# Fitting a minibinder to a SIR2-like domain

This site mixes charge and grease at close quarters. A helix presents arginines beside a valine, and nearby loops interleave hydrophobic side chains with polar groups. A binder must cover the nonpolar parts without burying the polar ones unpartnered.

The target is a SIR2-like domain-containing protein from unclassified candidate division Zixibacteria, possibly a single domain of it. All structures and binding outcomes here are predicted, not measured.

Target sequence: MQGQFFSVESFWQKLVEGIEKERDWRRMYVGPQLRWTDFIINILKKIGTDLGFEVAKEYFGIDVGYFTVDSKDRFDWNLDVAIEHENSDKTWMDEVCKLAHIAAQQKILIAYYNYLGAEESLESMLERAVERIKSRKYKTRPQSWVFIFGPTSVDINHSFKVFEYDAEIDEEARKLKGLEHKYPLKAA

Starting binder, 66 residues: SEELFERLEEILRRIRRNGGGTDEEYEEIREFLDDSPEDFQDFLRRAADNDDEIFEAVFDVLEVLQ

In silico complex, binder last:
């Protein structure tokens, strides 16, 4: 079965399940960023494959892409989902700009926010990201965005948060209720 | 500082050994988290490299404190 429809809620749940399957995920989260990135990328690839997509890493500089391809015509393909994972709390806006130039039905950014050190609130930064998406000269439709932000540090007050934005109907990114996952992630 | 790290380790080992902590012990850890969050991250990174028991104890306590 080629490329199944999925909701943001289902995608988020699959990502959390993938993380929690690894008993040592917390050590990876606090450890080297490259190890955490590789771990997350592998989970994202498995999610796409399980949903019936063709999955590519590093397509046009995108970390993970989910594609549908006509089995009878290799030139008839679509980039359905473009996913960026950015460890740096300083540079994820560059990934927003990149994704805004990519023709895909859905765009997913997984990034991190430094609650301990940041001078600008996450909400304010997301407002700026939305304005950059809205102000583009050339637009593709539909423009469905998902933002997943985790804290850069272990913290009892902050958790992963999921935001949804549709550039055609929304004025700002909207936090999805019930899609937070407390940090640290729950033990079984 | 090293004195704070040693105190935190002592409390965490006691909590893990006893299968739970006193209200005073949890409050002391909460105060450390609130007052010295960057030191806490350093403590956690050091434990991740060097001391599995302490590393695991931290997350057990965080579950209680949330």
């Amino acid at each position: 079965m080629q490329g199944q429809f999925f909701s943001v809620e289902s995608f988020w749940q699959k990502l959390v399940e993938g993380i929690e399957k690894e008993r040592d995920w917390r050590r990876m989260y606090v450890g080297p960023q490259l190890r955490w990135t590789d771990f997350i990328i592998n989970i994202l690839k498995k999610i796409g494959t399980d949903l019936g997509f063709e999955v590519a890493k590093e397509y046009f500089g995108i970390d993970v892409g989910y594609f549908t391809v006509d089995s009878k015509d290799r030139f008839d393909w679509n980039l359905d989902v473009a996913i960026e994972h950015e460890n740096s709390d300083k540079t994820w806006m560059d990934e927003v700009c990149k994704l805004a130039h990519i023709a895909a039905q859905q765009k997913i950014l997984i990034a991190y926010y430094n609650y301990l050190g940041a001078e600008e609130s996450l909400e304010s930064m997301l407002e700026r990201a939305v304005e950059r998406i809205k102000s583009r000269k050339y637009k593709t439709r539909p423009q469905s965005w998902v933002f997943i932000f985790g804290p850069t540090s272990v913290d009892i007050n902050h958790s992963f948060k999921v935001f949804e934005y549709d550039a055609e109907i929304d004025e700002e990114a909207r936090k999805l209720k019930g899609l937070e996952h407390k940090y640290p992630l729950k033990a079984a | 500082s090293e004195e704070l790290f040693e105190r935190l380790e002592e409390i965490l080992r006691r909590i893990r050994r006893n299968g739970g902590g006193t209200d005073e012990e949890y409050e002391e850890i909460r105060e450390f988290l609130d007052d010295s969050p960057e030191d806490f991250q350093d403590f956690l990174r050091r434990a991740a490299d060097n001391d599995d028991e302490i590393f695991e104890a931290v997350f057990d306590v965080l579950e209680v404190l949330q």

At the outset, the binder's helices 3 and 4 meet the target's helical R26, R27 and V30 and its loop residues L116, S153, V154 and I156. Binder helix 2 also reaches I156. Each mutant is built from and compared with the template, meaning the best design so far, and every replacement is in the binder.

## Mutant 1

Is L33→Q + E38→R predicted to weaken the interaction with the target? No, the modelled interaction tightens, and this mutant becomes the template.

In helix 2, L33 rests on target I156, whereas Q33 hydrogen-bonds to that residue's backbone and touches target D155. In helix 3, R38 lies against target L116, which E38 hardly reaches. Binder R30 also meets I156, and binder D34 bonds to target N157, though close to the like-charged D155. Binder Q41 loses its bond to the backbone of target V154. An amide plausibly suits this polar loop edge, but either replacement could account for the gain.

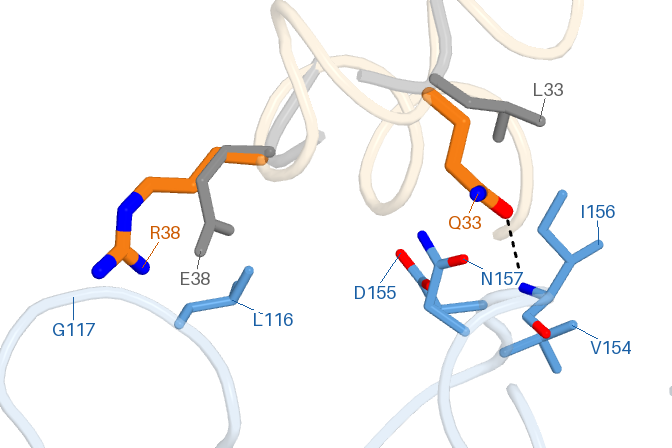
L33→Q + E38→R near target L116, D155, I156 and N157, with old side chains gray, new ones orange and target residues blue. Only one of the repeated predictions is pictured each time, with dashes for its possible hydrogen bonds; the text counts only contacts that most of the models share.

## Mutant 2

Is F59→M + E63→D harmful or helpful? Helpful, the prediction suggests, and both replacements enter the template.

These helix 4 positions keep their partners: M59 covers target R26 and V154 as F59 does, and D63 preserves the salt bridge to R26. A flexible methionine and a shorter acid may fit the arginine more comfortably, but the contacts alone do not explain the gain.

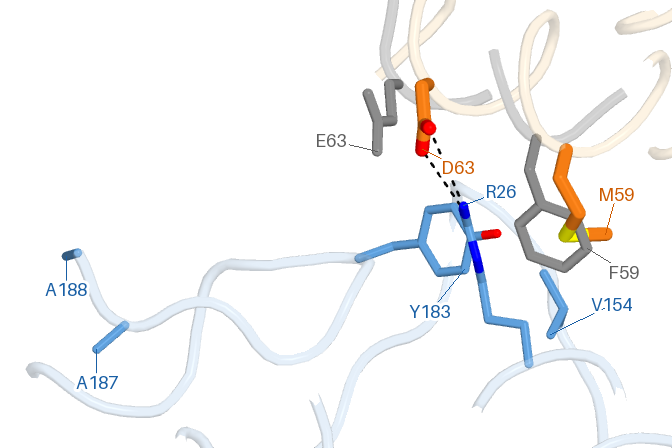
F59→M + E63→D beside target R26 and V154.

## Mutant 3

Does Q33→R + L65→M weaken or strengthen the predicted association? It weakens it greatly, so the template stands.

In the template, Q33 bonds to the backbone of target I156 while L65, in helix 4, touches its side chain. The mutant cannot be placed reliably, so its contacts are unknown. Disturbing both partners of I156 at once may be the problem.

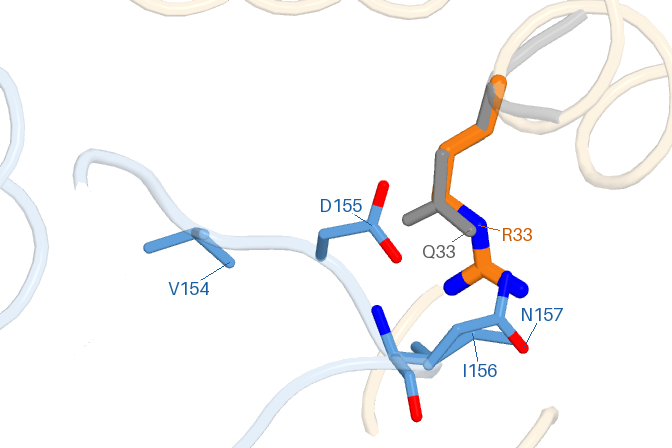
Q33→R near target D155 and I156, with the mutant overlaid on the template's pose.

## Mutant 4

Does Q33→F + R45→M weaken the modelled interaction? Yes, severely, and neither replacement is kept.

F33 touches target D155 and I156, but its ring cannot make glutamine's backbone hydrogen bond. Position 45, in helix 3, only grazes target V30 as either residue. Binder Q41 loses a bond to target Y115, M59 leaves target V154, and D34 moves away from D155. The missing polar contacts are a possible cause.

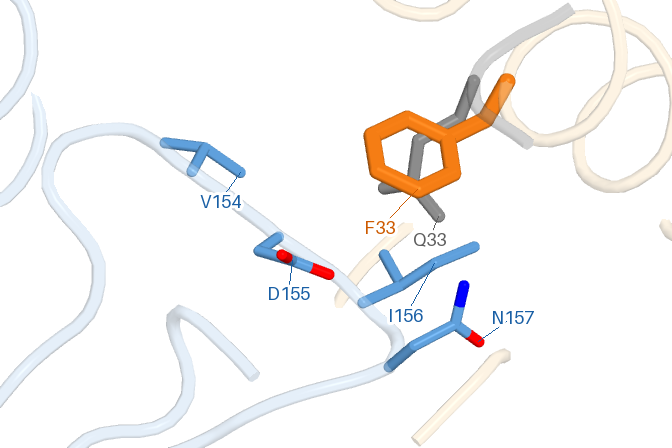
Q33→F beside target D155, I156 and N157.

## Mutant 5

Is A48→L + L62→F harmful or helpful? Very harmful, by prediction, so the template is unchanged.

A48, in helix 3, hydrogen-bonds through backbone to target R27. L48 trades that for side-chain contact with R27 and V30. In helix 4, F62 spreads beyond leucine's partner, target I156, onto V154 and D155. Binder Q33, Q41 and R45 gain contacts, but F55 comes off target R26. The added bulk may shift the binder into a poorer fit.

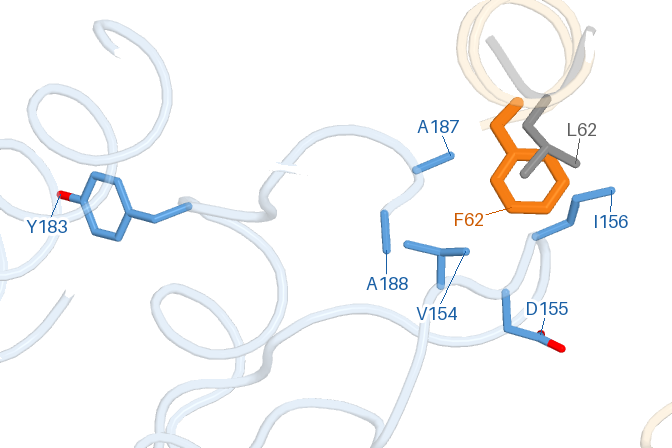
L62→F next to target V154, D155 and I156.

## Mutant 6

Does F55→W + E56→D weaken or strengthen the association? It strengthens it in the model, and this is the new template.

W55, in helix 4, retains phenylalanine's contacts with target R26, R27 and V30 and adds a hydrogen bond to target D24, although binder M59 slips off target V154. Position 56 has no lasting target contact as either acid. Tryptophan offers both a broad face for arginines and an NH for a carboxylate, making it the likelier contributor, though it is not tested alone.

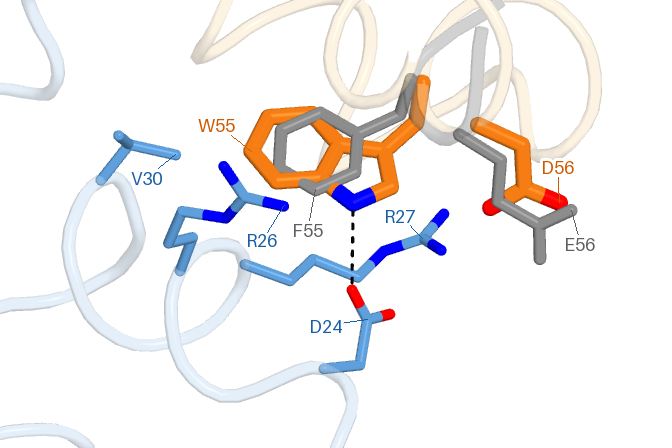
F55→W + E56→D with target D24, R26, R27 and V30.

## Mutant 7

Is L8→I expected to weaken the interaction? No, the computed interaction tightens, and I8 joins the template.

Position 8, in helix 1, has no persistent contact with the target before or after. The only interface change is that binder R30 leaves target I156, which does not explain the result. An effect on the binder's own packing is possible.

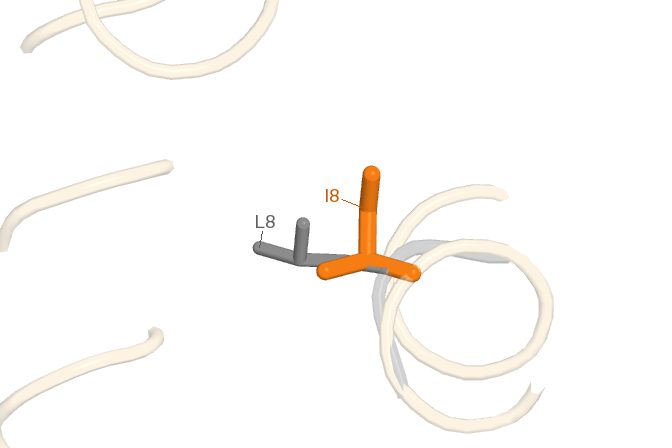
L8→I, with no target residue near enough to be drawn.

## Mutant 8

Is R38→M + D63→W harmful or helpful? Markedly harmful, according to the prediction, and both are dropped.

R38 by now only brushes target L116, and M38 loses even that. W63 gives up the salt bridge to target R26 and leans on target K186 and A188. Binder Q33 and D34 draw away from target D155, and Q41 switches its hydrogen bond from target Y115 to S153. The new surface contact probably cannot repay the lost charge pair.

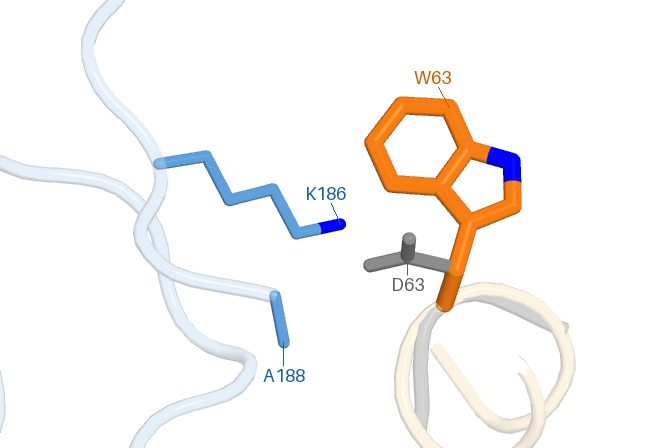
D63→W near target K186 and A188, with the template overlaid on the mutant's pose.

## Mutant 9

Does Q33→H + Q41→F weaken or strengthen the association? It is predicted to weaken it sharply, leaving the template in place.

H33 keeps the backbone bond to target I156 and now leans on that residue rather than D155. F41, in helix 3, still touches target S153 but cannot reproduce glutamine's bond to target Y115. Binder R45 gains a bond to the backbone of target V30, and D34 leaves D155. Suspicion falls on the nonpolar ring at 41, though histidine cannot be cleared.

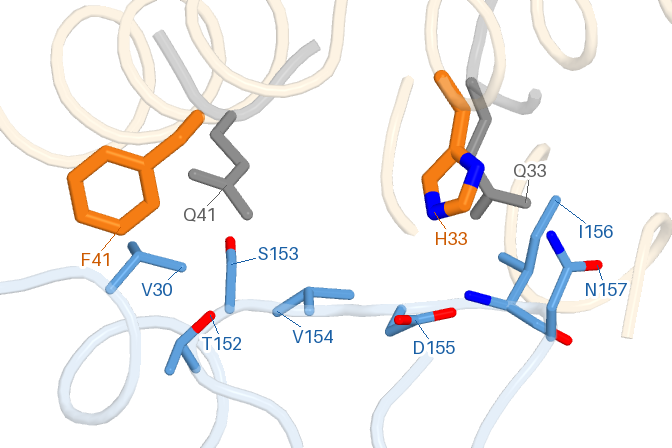
Q33→H + Q41→F along the target loop from T152 to N157.

## Mutant 10

Does A48→D + M59→Y weaken the predicted interaction? Yes, drastically, so the template stays.

The template's A48 and M59 meet target R27 and R26, respectively. An acid and an aromatic ring can both partner arginine, yet this mutant finds no dependable binding position. Crowding is conceivable, but there are no trustworthy contacts to check.

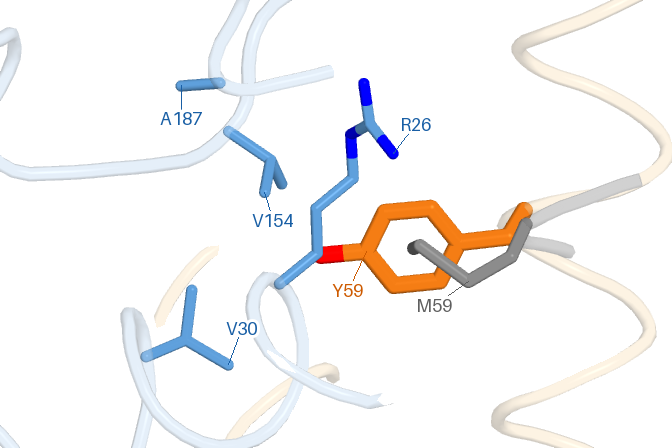
M59→Y near target R26, V30 and V154.

## Mutant 11

Is A48→W + Q66→V harmful or helpful? Badly harmful in the model, and neither is carried forward.

Again the binder's placement is uncertain. In the template, terminal Q66 lies against target K186 and A187 and bonds to the A187 backbone. Valine has no polar side chain to offer there, and tryptophan may be too large where A48 approaches target R27.

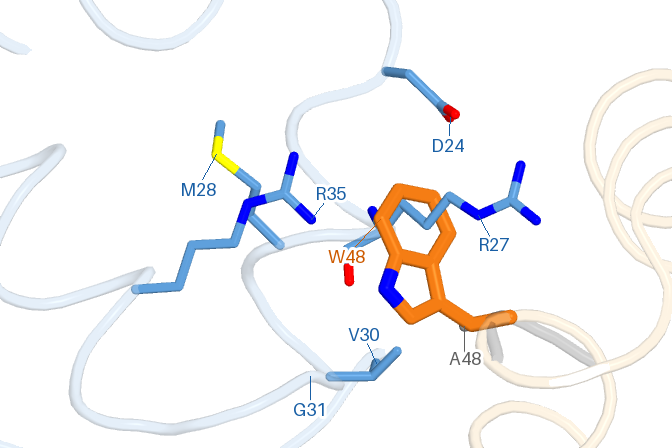
A48→W near target R27, V30 and G31, with the mutant overlaid on the template's pose.

## Mutant 12

Does D52→E + D63→E weaken or strengthen the association? It weakens it, as computed, and the template keeps both aspartates.

The helix 4 salt bridges, D52 to target R27 and D63 to target R26, both disappear. E52 merely skims R27, and E63 skims target A188, which binder L62 now also contacts. Charge is unchanged, so geometry seems to matter. E63 does reach R26 in the starting design, so its fit probably depends on its neighbours.

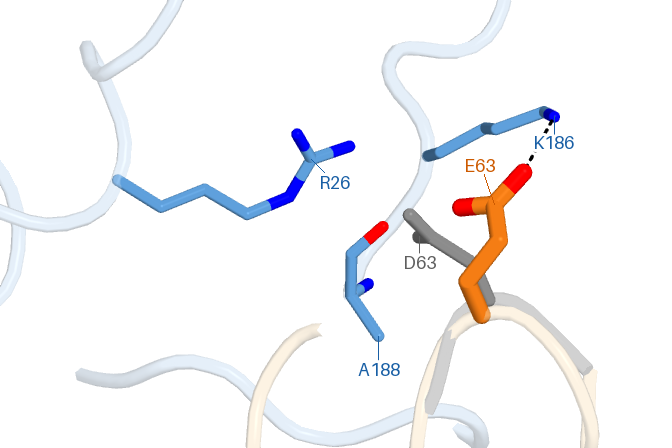
D63→E with target R26, K186 and A188.

## Mutant 13

Is Q41→A + L44→F predicted to weaken the interaction? Yes, by a wide margin, and the template is retained.

No reliable pose emerges. Alanine removes the amide with which Q41 bonds to target Y115, while phenylalanine enlarges the helix 3 side chain resting on target V154. Either could unseat the helix.

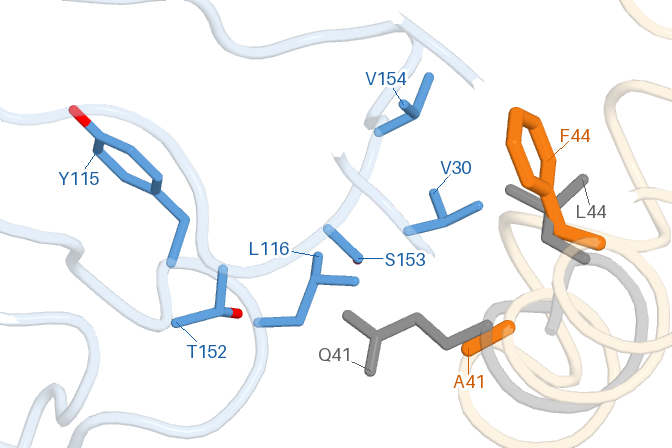
Q41→A + L44→F near target Y115, S153 and V154.

## Mutant 14

Is D52→W harmful or helpful? Strongly harmful, the model indicates, so D52 stays.

W52 lies against target R27 but cannot form the salt bridge, and binder W55 loses its bond to target D24. New contacts from binder A48 to R27 and L62 to target A188 do not compensate. This lone replacement ties the loss to position 52, suggesting that R27 needs a well-placed carboxylate more than a cover.

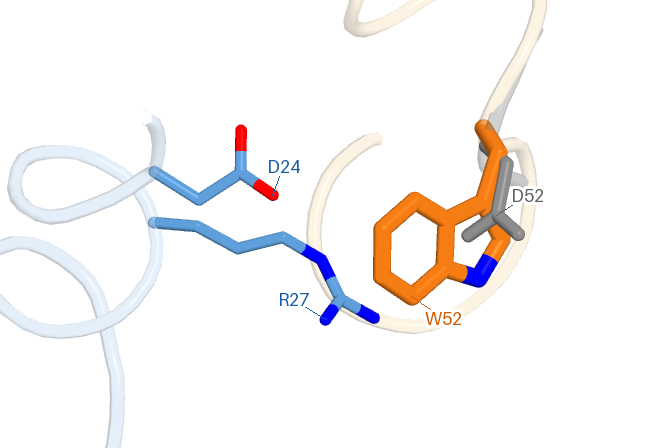
D52→W beside target D24 and R27.

## Mutant 15

Does D34→E + A48→V weaken or strengthen the predicted association? It weakens it, and the template is unchanged.

E34, in helix 2, keeps the bond to target N157 and escapes the like charge of target D155. V48 keeps the backbone bond to target R27 and adds contact with R27 and V30. Both look beneficial, so the contacts leave the loss unexplained.

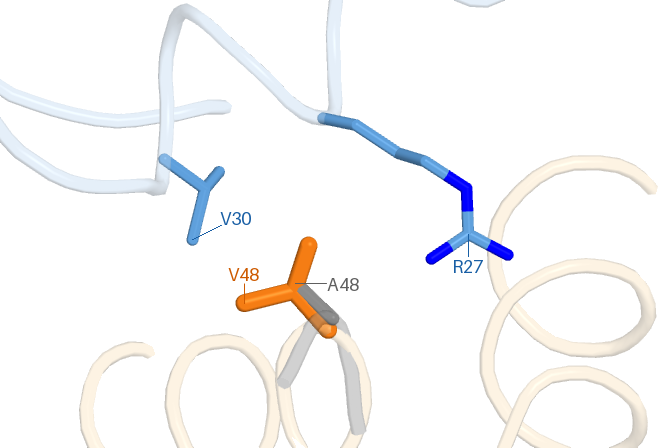
A48→V next to target R27 and V30.

## The resulting design

Mutant 7 is the best overall, carrying L8→I + L33→Q + E38→R + F55→W + E56→D + F59→M + E63→D. Its predicted binding is far better than the starting design's, and its interface is modelled with confidence.

Final sequence: SEELFERIEEILRRIRRNGGGTDEEYEEIREFQDDSPRDFQDFLRRAADNDDEIWDAVMDVLDVLQ

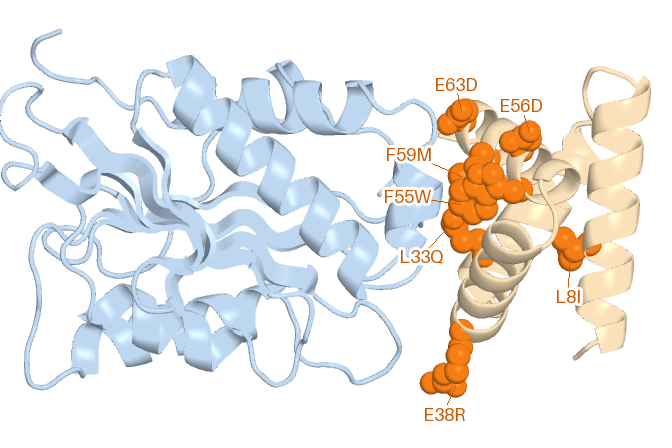
The whole final complex, with the target pale blue, the binder pale orange and side chains that differ from the start as orange spheres.

## What this target wants

At the target's arginine helix, the predictions favor short acids around an aromatic ring: binder D52 for R27, D63 for R26, and W55 across both while bonding to D24. Binder M59 also covers R26, and small A48 makes a backbone bond to R27.

Along the target's loops, they favor compact nonpolar side chains, with binder P37 on L116, L44 on V154, and L62 and L65 on I156. Polar binder residues supply the hydrogen bonds: Q33 to the I156 backbone, D34 to N157, Q41 to Y115 and Q66 to the A187 backbone.

The predictions argue against lengthening both salt-bridging aspartates, swapping them or the glutamines for nonpolar residues, and adding bulk at binder positions 44, 48 or 62. Apart from D52→W, these warnings rest on paired replacements, so the blame at any one position is uncertain.